A binder for this site on the beta subunit of an aromatic-ring-hydroxylating dioxygenase from Pseudonocardiaceae faces a mixed, mostly helical surface. Acidic side chains and arginines lie near small, polar and aliphatic residues, so nonpolar area must be covered without stranding charged groups away from water.

Target sequence: MTITRDEAEAFLYAEARLADEHRYDEWEELWADEALYWVPAGPGSVADPESQISVIYDNRSRIGLRVAQLKTGKRHSQDPLSTVAHLVSNVEIEATEENGVRTRATFLAVESRIRGLTTWAGTVRHSLVRDGGKIRMSRKVVLLVNRDQPLPTMSFLI

Starting 70-residue minibinder: SILEEKVIELMEKFRKKLEEVKKGDDEKSKYVAEEIEIILEAMNKYKNKGKYKIALDLEKFFNKLMKIYQ

Predicted starting complex, target first:
């Protein structure tokens, strides 16, 4: 069953909201069993993840570890959690498949920490699949505008 | 199922190692123990959801962690 443009946009907005609200288990449930969460770093081509450094390069099991790690920080943190707001815009359908879609969007996230605001911006691509009546993401690739420069530590789901 | 039994066996192996690591009180032992606990928590979550292959895949991260502990 095809995923509509409206369903894809709603998914992107819901995913961003779950990330903003630190709803880690619900955010993890958005992932399909075959998964790639990829945030490349460095000046190299993004065509070959094997040939470059990544901020995040997770299969499904590693995504689960990342969520578990973030939940532990939430429980043990002596610092306040970041306040984050994602804006997702310029949503384009790049491909439609029998059981899924691929999307491209622009995002802006503002993170507030004790010492100030950090802005994160770039292009995000998702592969979305219909799985048992639900829409899940099988792929999320975040291309930060400053990925070729040293990146600050992220303490939130980008 | 055969996969569920494998997950249970693997988790028990990791729990035994966790108890050994907890006997140290240096920073390396504390870090490794915390990471084993995180791995076990994730494995239990996937076992309870019937996602046994995902749970078994976590062994590779345990093995990496053991190299650090050496």
């Amino acid at each position: 069953m095809t995923i509509t443009r409206d369903e894809a946009e709603a998914f992107l907005y819901a995913e961003a909201r779950l990330a903003d609200e630190h709803r880690y288990d619900e955010w993890e449930e958005l992932w399909a069993d075959e998964a790639l969460y990829w945030v490349p770093a460095g000046p190299g081509s993004v065509a070959d993840p094997e040939s470059q450094i990544s901020v995040i390069y997770d299969n499904r099991s590693r995504i689960g570890l990342r969520v578990a790690q973030l939940k532990t920080g939430k429980r043990h943190s002596q610092d306040p959690l970041s306040t984050v707001a994602h804006l997702v815009s310029n949503v384009e359908i790049e491909a439609t498949e029998e059981n899924g879609v691929r999307t491209r969007a622009t995002f802006l996230a503002v993170e507030s920490r004790i010492r100030g605001l950090t802005t994160w911006a770039g292009t995000v691509r998702h592969s979305l699949v219909r799985d048992g009546g639900k829409i899940r993401m099988s792929r999320k690739v975040v291309l930060l505008v400053n990925r070729d420069q040293p990146l600050p530590t992220m303490s939130f789901l980008i | 199922s055969i996969l569920e039994e494998k997950v249970i066996e693997l988790m028990e192996k990791f729990r035994k190692k966790l108890e050994e690591v907890k006997k140290g009180d240096d920073e390396k032992s504390k870090y490794v123990a915390e990471e084993i606990e995180i791995i076990l928590e994730a494995m239990n979550k996937y076992k309870n959801k019937g996602k046994y292959k995902i749970a078994l895949d976590l062994e590779k991260f345990f093995n990496k962690l053991m190299k650090i502990y050496q």

Structures and effects alike were computed rather than measured, by comparing predicted interfaces. Each mutant carried one swap and was compared with the reference, the best design up to that point, which changed only where stated. Residues belong to the binder unless marked as the target's.

## Mutant 1: E34->D

E34, in helix 2, had no persistent contact with the target. E34->D rendered the binder neither more nor less potent in predicted binding. D34 also stayed clear, so shortening this acid probably changed little at the interface.

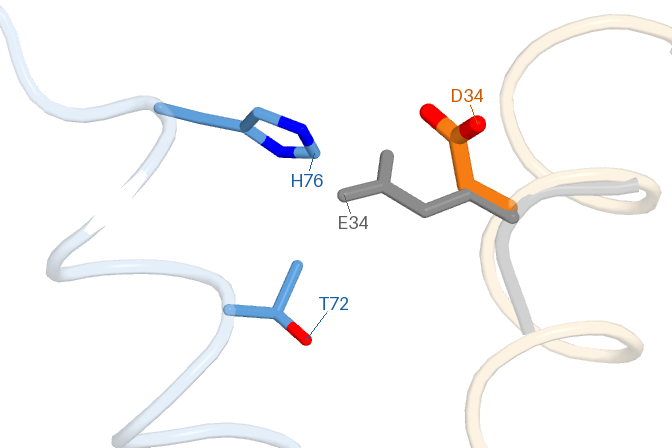
E34->D with target T72 and H76 (old side chain gray, new one orange, target residues blue). These views use one predicted model apiece and draw its polar contacts as dashes; only those that persist from model to model count as bonds in the text.

## Mutant 2: Y46->K

Y46, in helix 2, hydrogen-bonded to target E28, R60 and the G64 backbone, and lay against R60 and G64. When binding was modelled for Y46->K, the mutant bound far less strongly than the reference. No reliable placement emerged. A flexible amine probably could not replace a flat ring with a hydrogen-bonding tip.

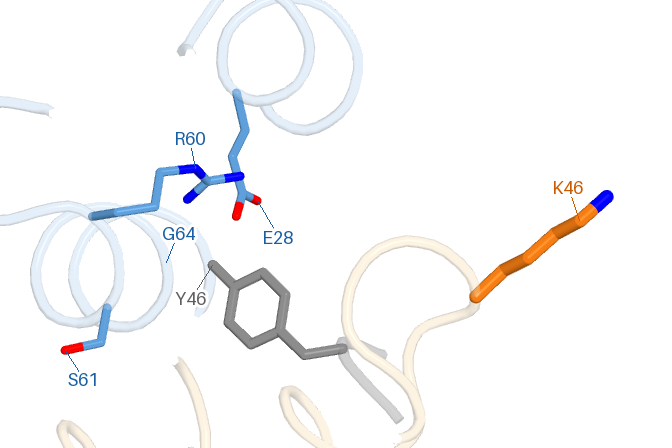
Y46->K laid onto the reference pose, with target E28, R60, S61 and G64.

## Mutant 3: A42->S

A42, in helix 2, only grazed target G64. The A42->S mutant's predicted affinity stayed about level with the reference. S42 brushed target G64 and L65, while Y46 lost its bond to the G64 backbone. Serine was presumably too small to engage this patch much more than alanine.

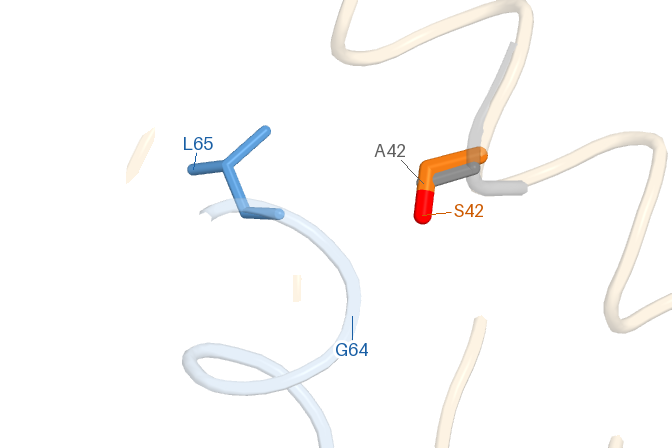
A42->S with target G64 and L65.

## Mutant 4: D57->N

D57, in helix 3, hydrogen-bonded to target N59 and S61 and rested against S61. With D57->N, the binder's modelled hold on the target loosened. N57 kept the S61 contacts but lost N59, although the I54 backbone gained a bond to S61. The carboxylate, a stronger acceptor than an amide, apparently bridged these polar residues better.

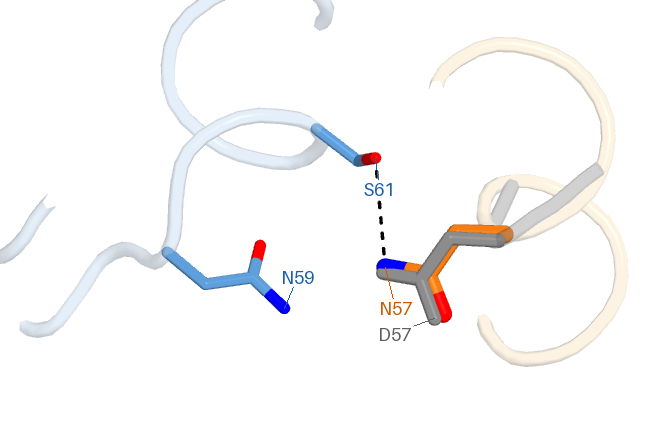
D57->N with target N59 and S61.

## Mutant 5: F61->L

F61, in helix 3, lay against target R62 and L65. The binder bearing F61->L underperformed the reference in predicted binding. L61 touched the same residues, so the contacts did not explain the loss.

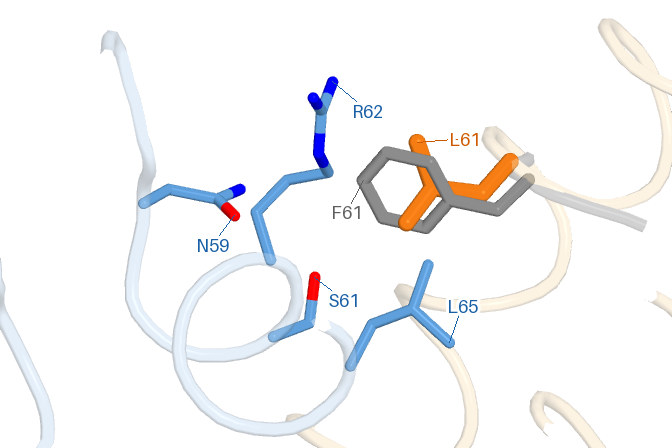
F61->L with target N59, S61, R62 and L65.

## Mutant 6: I38->V

I38, in helix 2, rested against target A68 and Q69. I38->V left the binder's predicted potency about the same. V38 retained these contacts, suggesting that isoleucine's extra carbon contributed little.

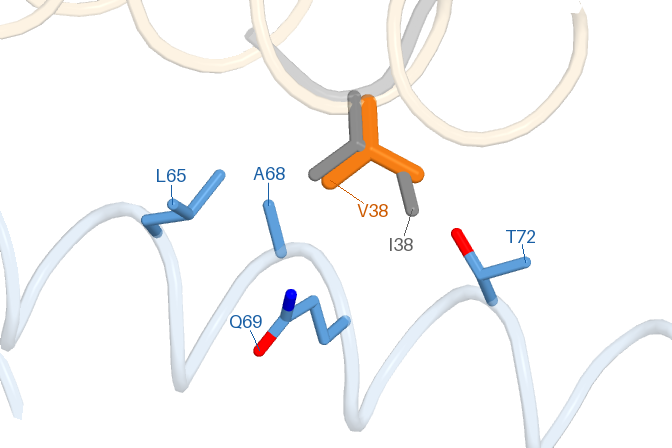
I38->V with target L65, A68, Q69 and T72.

## Mutant 7: N44->D

N44, in helix 2, made no lasting target contact. In computed binding, the N44->D mutant held about as strongly as the reference. D44 was likewise unengaged, its new charge probably too remote to matter.

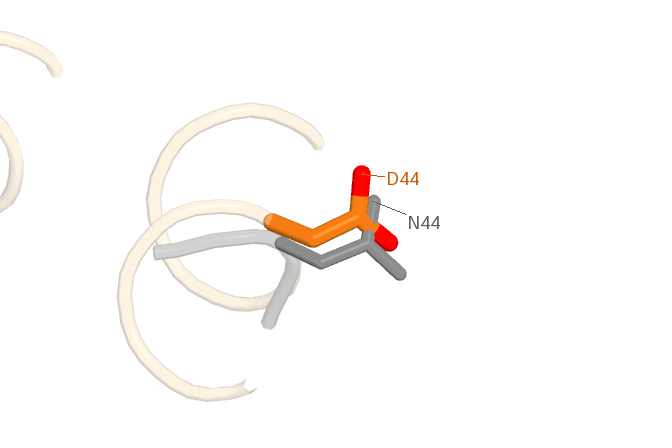
N44->D, with no target residue near enough to draw.

## Mutant 8: I54->E

I54, in helix 3, nestled against target D33, R60 and S61. The I54->E mutant's expected affinity remained roughly that of the reference. E54 brought a like charge near target D33, but touched R60 and bonded through its backbone to S61. A42 also met target L65, and Y46 bonded to the R60 and S61 backbones. These gains may have offset the repulsion.

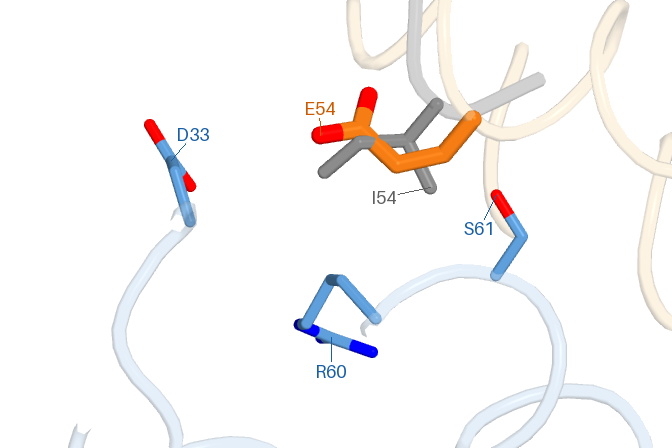
I54->E with target D33, R60 and S61.

## Mutant 9: F61->T

This swap replaced the helix 3 ring that leaned on target R62 and L65. With F61->T, the predicted hold tightened, and the mutant became the reference. T61 only skimmed those residues. Close packing here was apparently dispensable, but the contacts left unexplained why threonine helped when leucine had hurt.

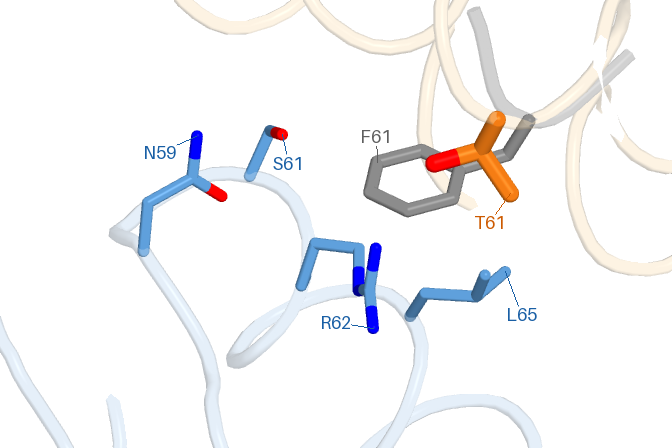
F61->T with target N59, S61, R62 and L65.

## Mutant 10: I38->L

In the new reference, I38 touched target L65, A68 and Q69. The binder bearing I38->L was predicted to outperform the reference and replaced it. L38 met A68 and Q69, while Y46 gained contact with target S61. Leucine favors helices more than isoleucine or valine does, and may have seated helix 2 better.

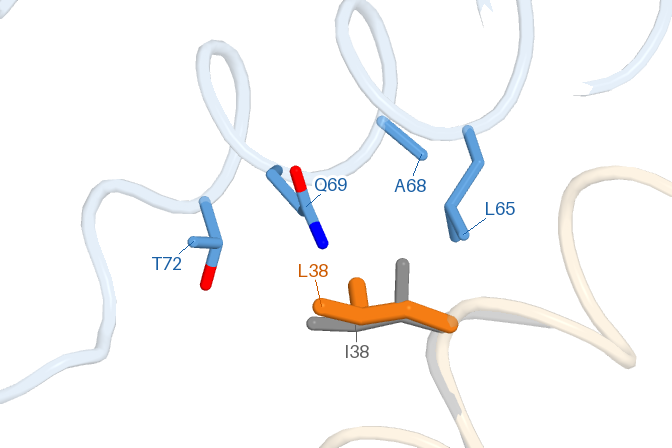
I38->L with target L65, A68, Q69 and T72.

## Mutant 11: I54->M

I54 still sat against target D33, R60 and S61. I54->M rendered the binder far less potent in modelled binding. M54 touched D33 and R60, and new hydrogen bonds involving backbone linked M54 and Y46 to S61. However, Y46 lost its packing against target G64, as did the loop residue K51 against D33. Methionine may have unsettled its neighbors, though length alone could not account for this, since glutamate was tolerated.

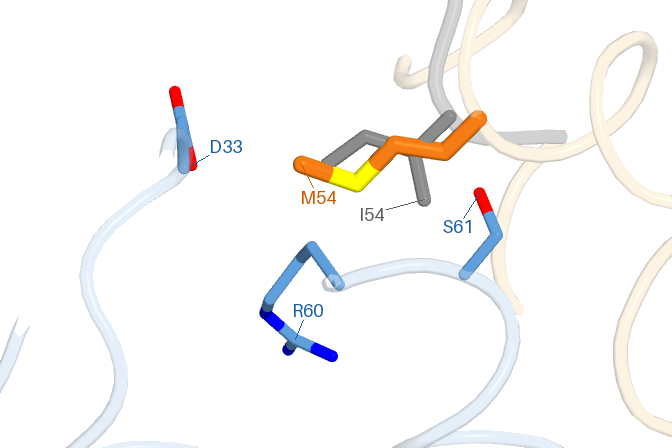
I54->M with target D33, R60 and S61.

## Mutant 12: E34->L

E34 remained without a regular target partner. Modelled for binding, the E34->L mutant bound about as strongly as the reference. L34 found no partner either, suggesting that neither charge nor hydrophobicity mattered much here.

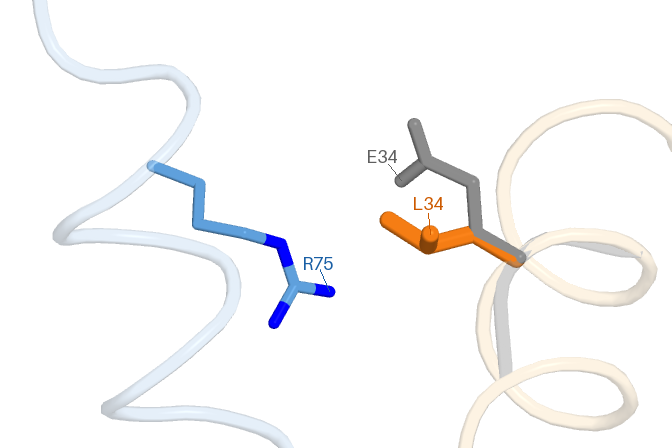
E34->L with target R75.

## Mutant 13: I54->T

This swap put a smaller, polar branch where I54 met target D33, R60 and S61. The I54->T mutant's predicted affinity sank below the reference. T54 kept R60 and S61, but neither it nor K51 lay snugly against D33 any longer. Threonine probably covered too little of this patch.

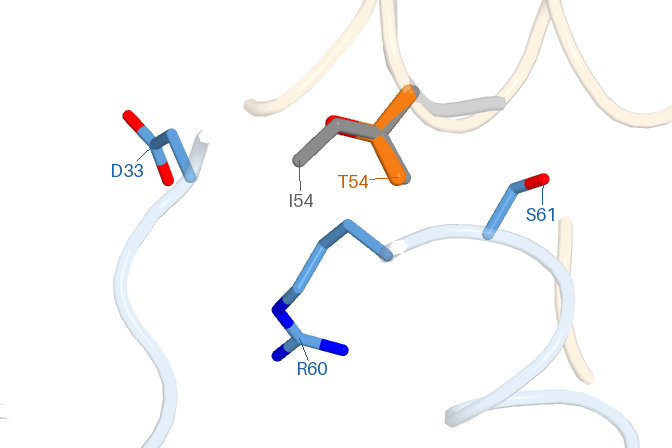
I54->T with target D33, R60 and S61.

## Mutant 14: L38->K

L38 lay against target A68 and Q69. With L38->K, the computed hold loosened. K38 left A68 and ran along target Q69 and T72. Its charge had no acidic partner there, and probably suited the surface less well than a nonpolar tip.

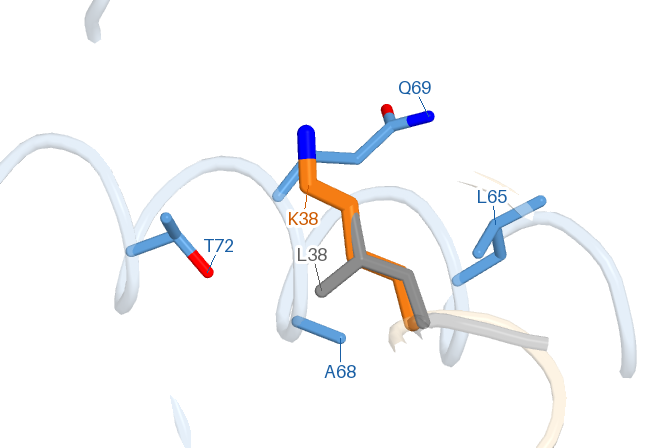
L38->K with target L65, A68, Q69 and T72.

## Mutant 15: A42->L

A42 made only glancing contact with target G64 and L65. The binder bearing A42->L outperformed the reference in predicted binding and was carried forward. L42 settled against target G64, L65 and A68. Meanwhile L38 gave up A68, I39 left L65, and Y46 lost a bond to the target R60 backbone. Leucine probably filled space over the small glycine and alanine that neither A42 nor S42 could reach.

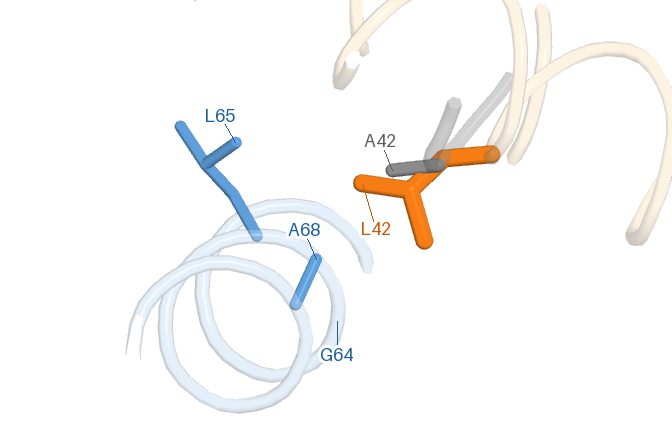
A42->L with target G64, L65 and A68.

## Mutant 16: I54->A

I54 had kept its place against target D33, R60 and S61. I54->A rendered the binder far less potent by prediction. The complex could not be modelled with confidence. A lone methyl group presumably left this patch uncovered, extending the trend seen with threonine.

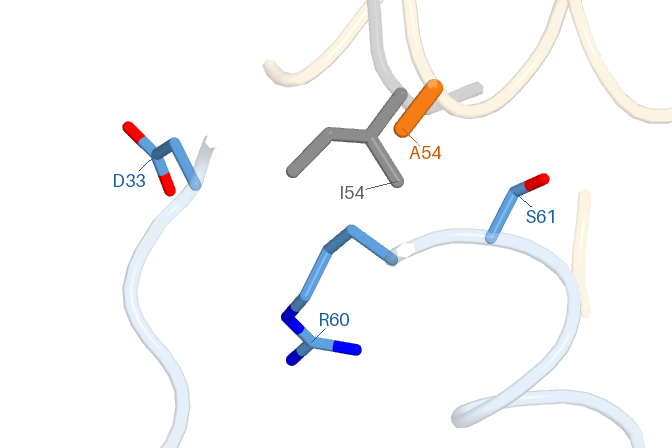
I54->A with target D33, R60 and S61.

## Mutant 17: L38->A

L38 now rested against target L65 and Q69. When the L38->A mutant was assessed, it was predicted to bind less strongly than the reference. A38 made no sustained contact, and nearby E35 lost its hydrogen bond to Q69. Alanine also favors helices, so leucine's value probably included its reach.

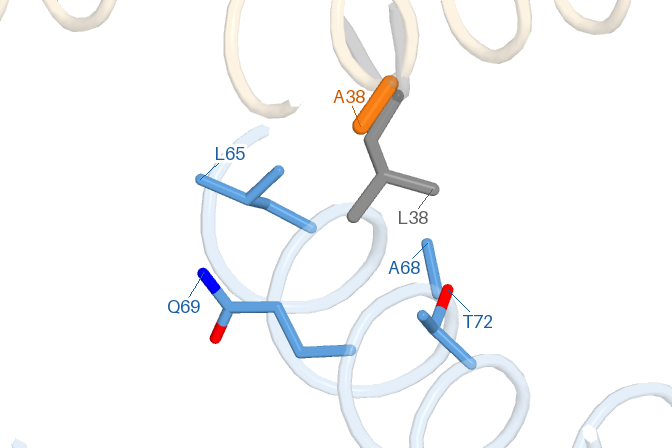
L38->A with target L65, A68, Q69 and T72.

## Mutant 18: Y46->R

In this reference, Y46 hydrogen-bonded to target E28. The Y46->R mutant's expected affinity fell far below the reference. As with lysine, no trustworthy binding arrangement emerged. Either cation could in principle pair with E28, but may have been repelled by target R60 or lacked the ring's fit.

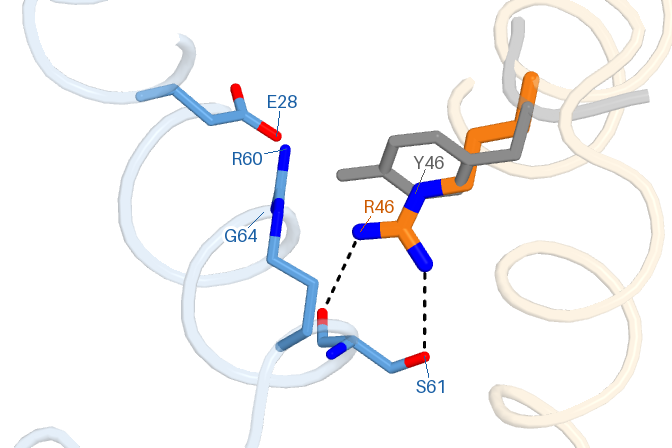
Y46->R with target E28, R60, S61 and G64.

## The resulting design

The best design overall was mutant 15, which combined F61->T, I38->L and A42->L. Its interface was modelled confidently, and its predicted binding was far better than that of the start.

Final sequence: SILEEKVIELMEKFRKKLEEVKKGDDEKSKYVAEEIELILELMNKYKNKGKYKIALDLEKTFNKLMKIYQ

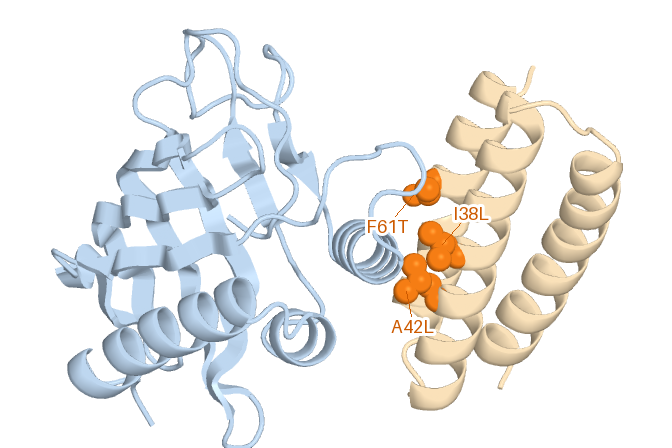
The final complex, with the target pale blue, the binder pale orange and the changed side chains as orange spheres.

## What the predictions favored

On helix 2, the predictions favored leucines at 38 and 42, covering target G64, L65, A68 and Q69, and tyrosine at 46, bonded to target E28. On helix 3, they favored isoleucine at 54, against target D33, R60 and S61, and aspartate at 57, bridging target N59 and S61. Glutamate was tolerated at 54 in the starting background. Threonine was preferred at 61, despite little contact.

Salt bridges from K45, K49 and K51 to target E28, E29 and D33, respectively, completed the interface, along with E35 at target Q69 and L58 at target S61. None of these binder positions was varied. The swaps at 34 and 44 made little difference.

The predictions argued most strongly against lysine or arginine at 46 and alanine or methionine at 54. They also disfavored threonine at 54, lysine or alanine at 38, asparagine at 57 and leucine at 61.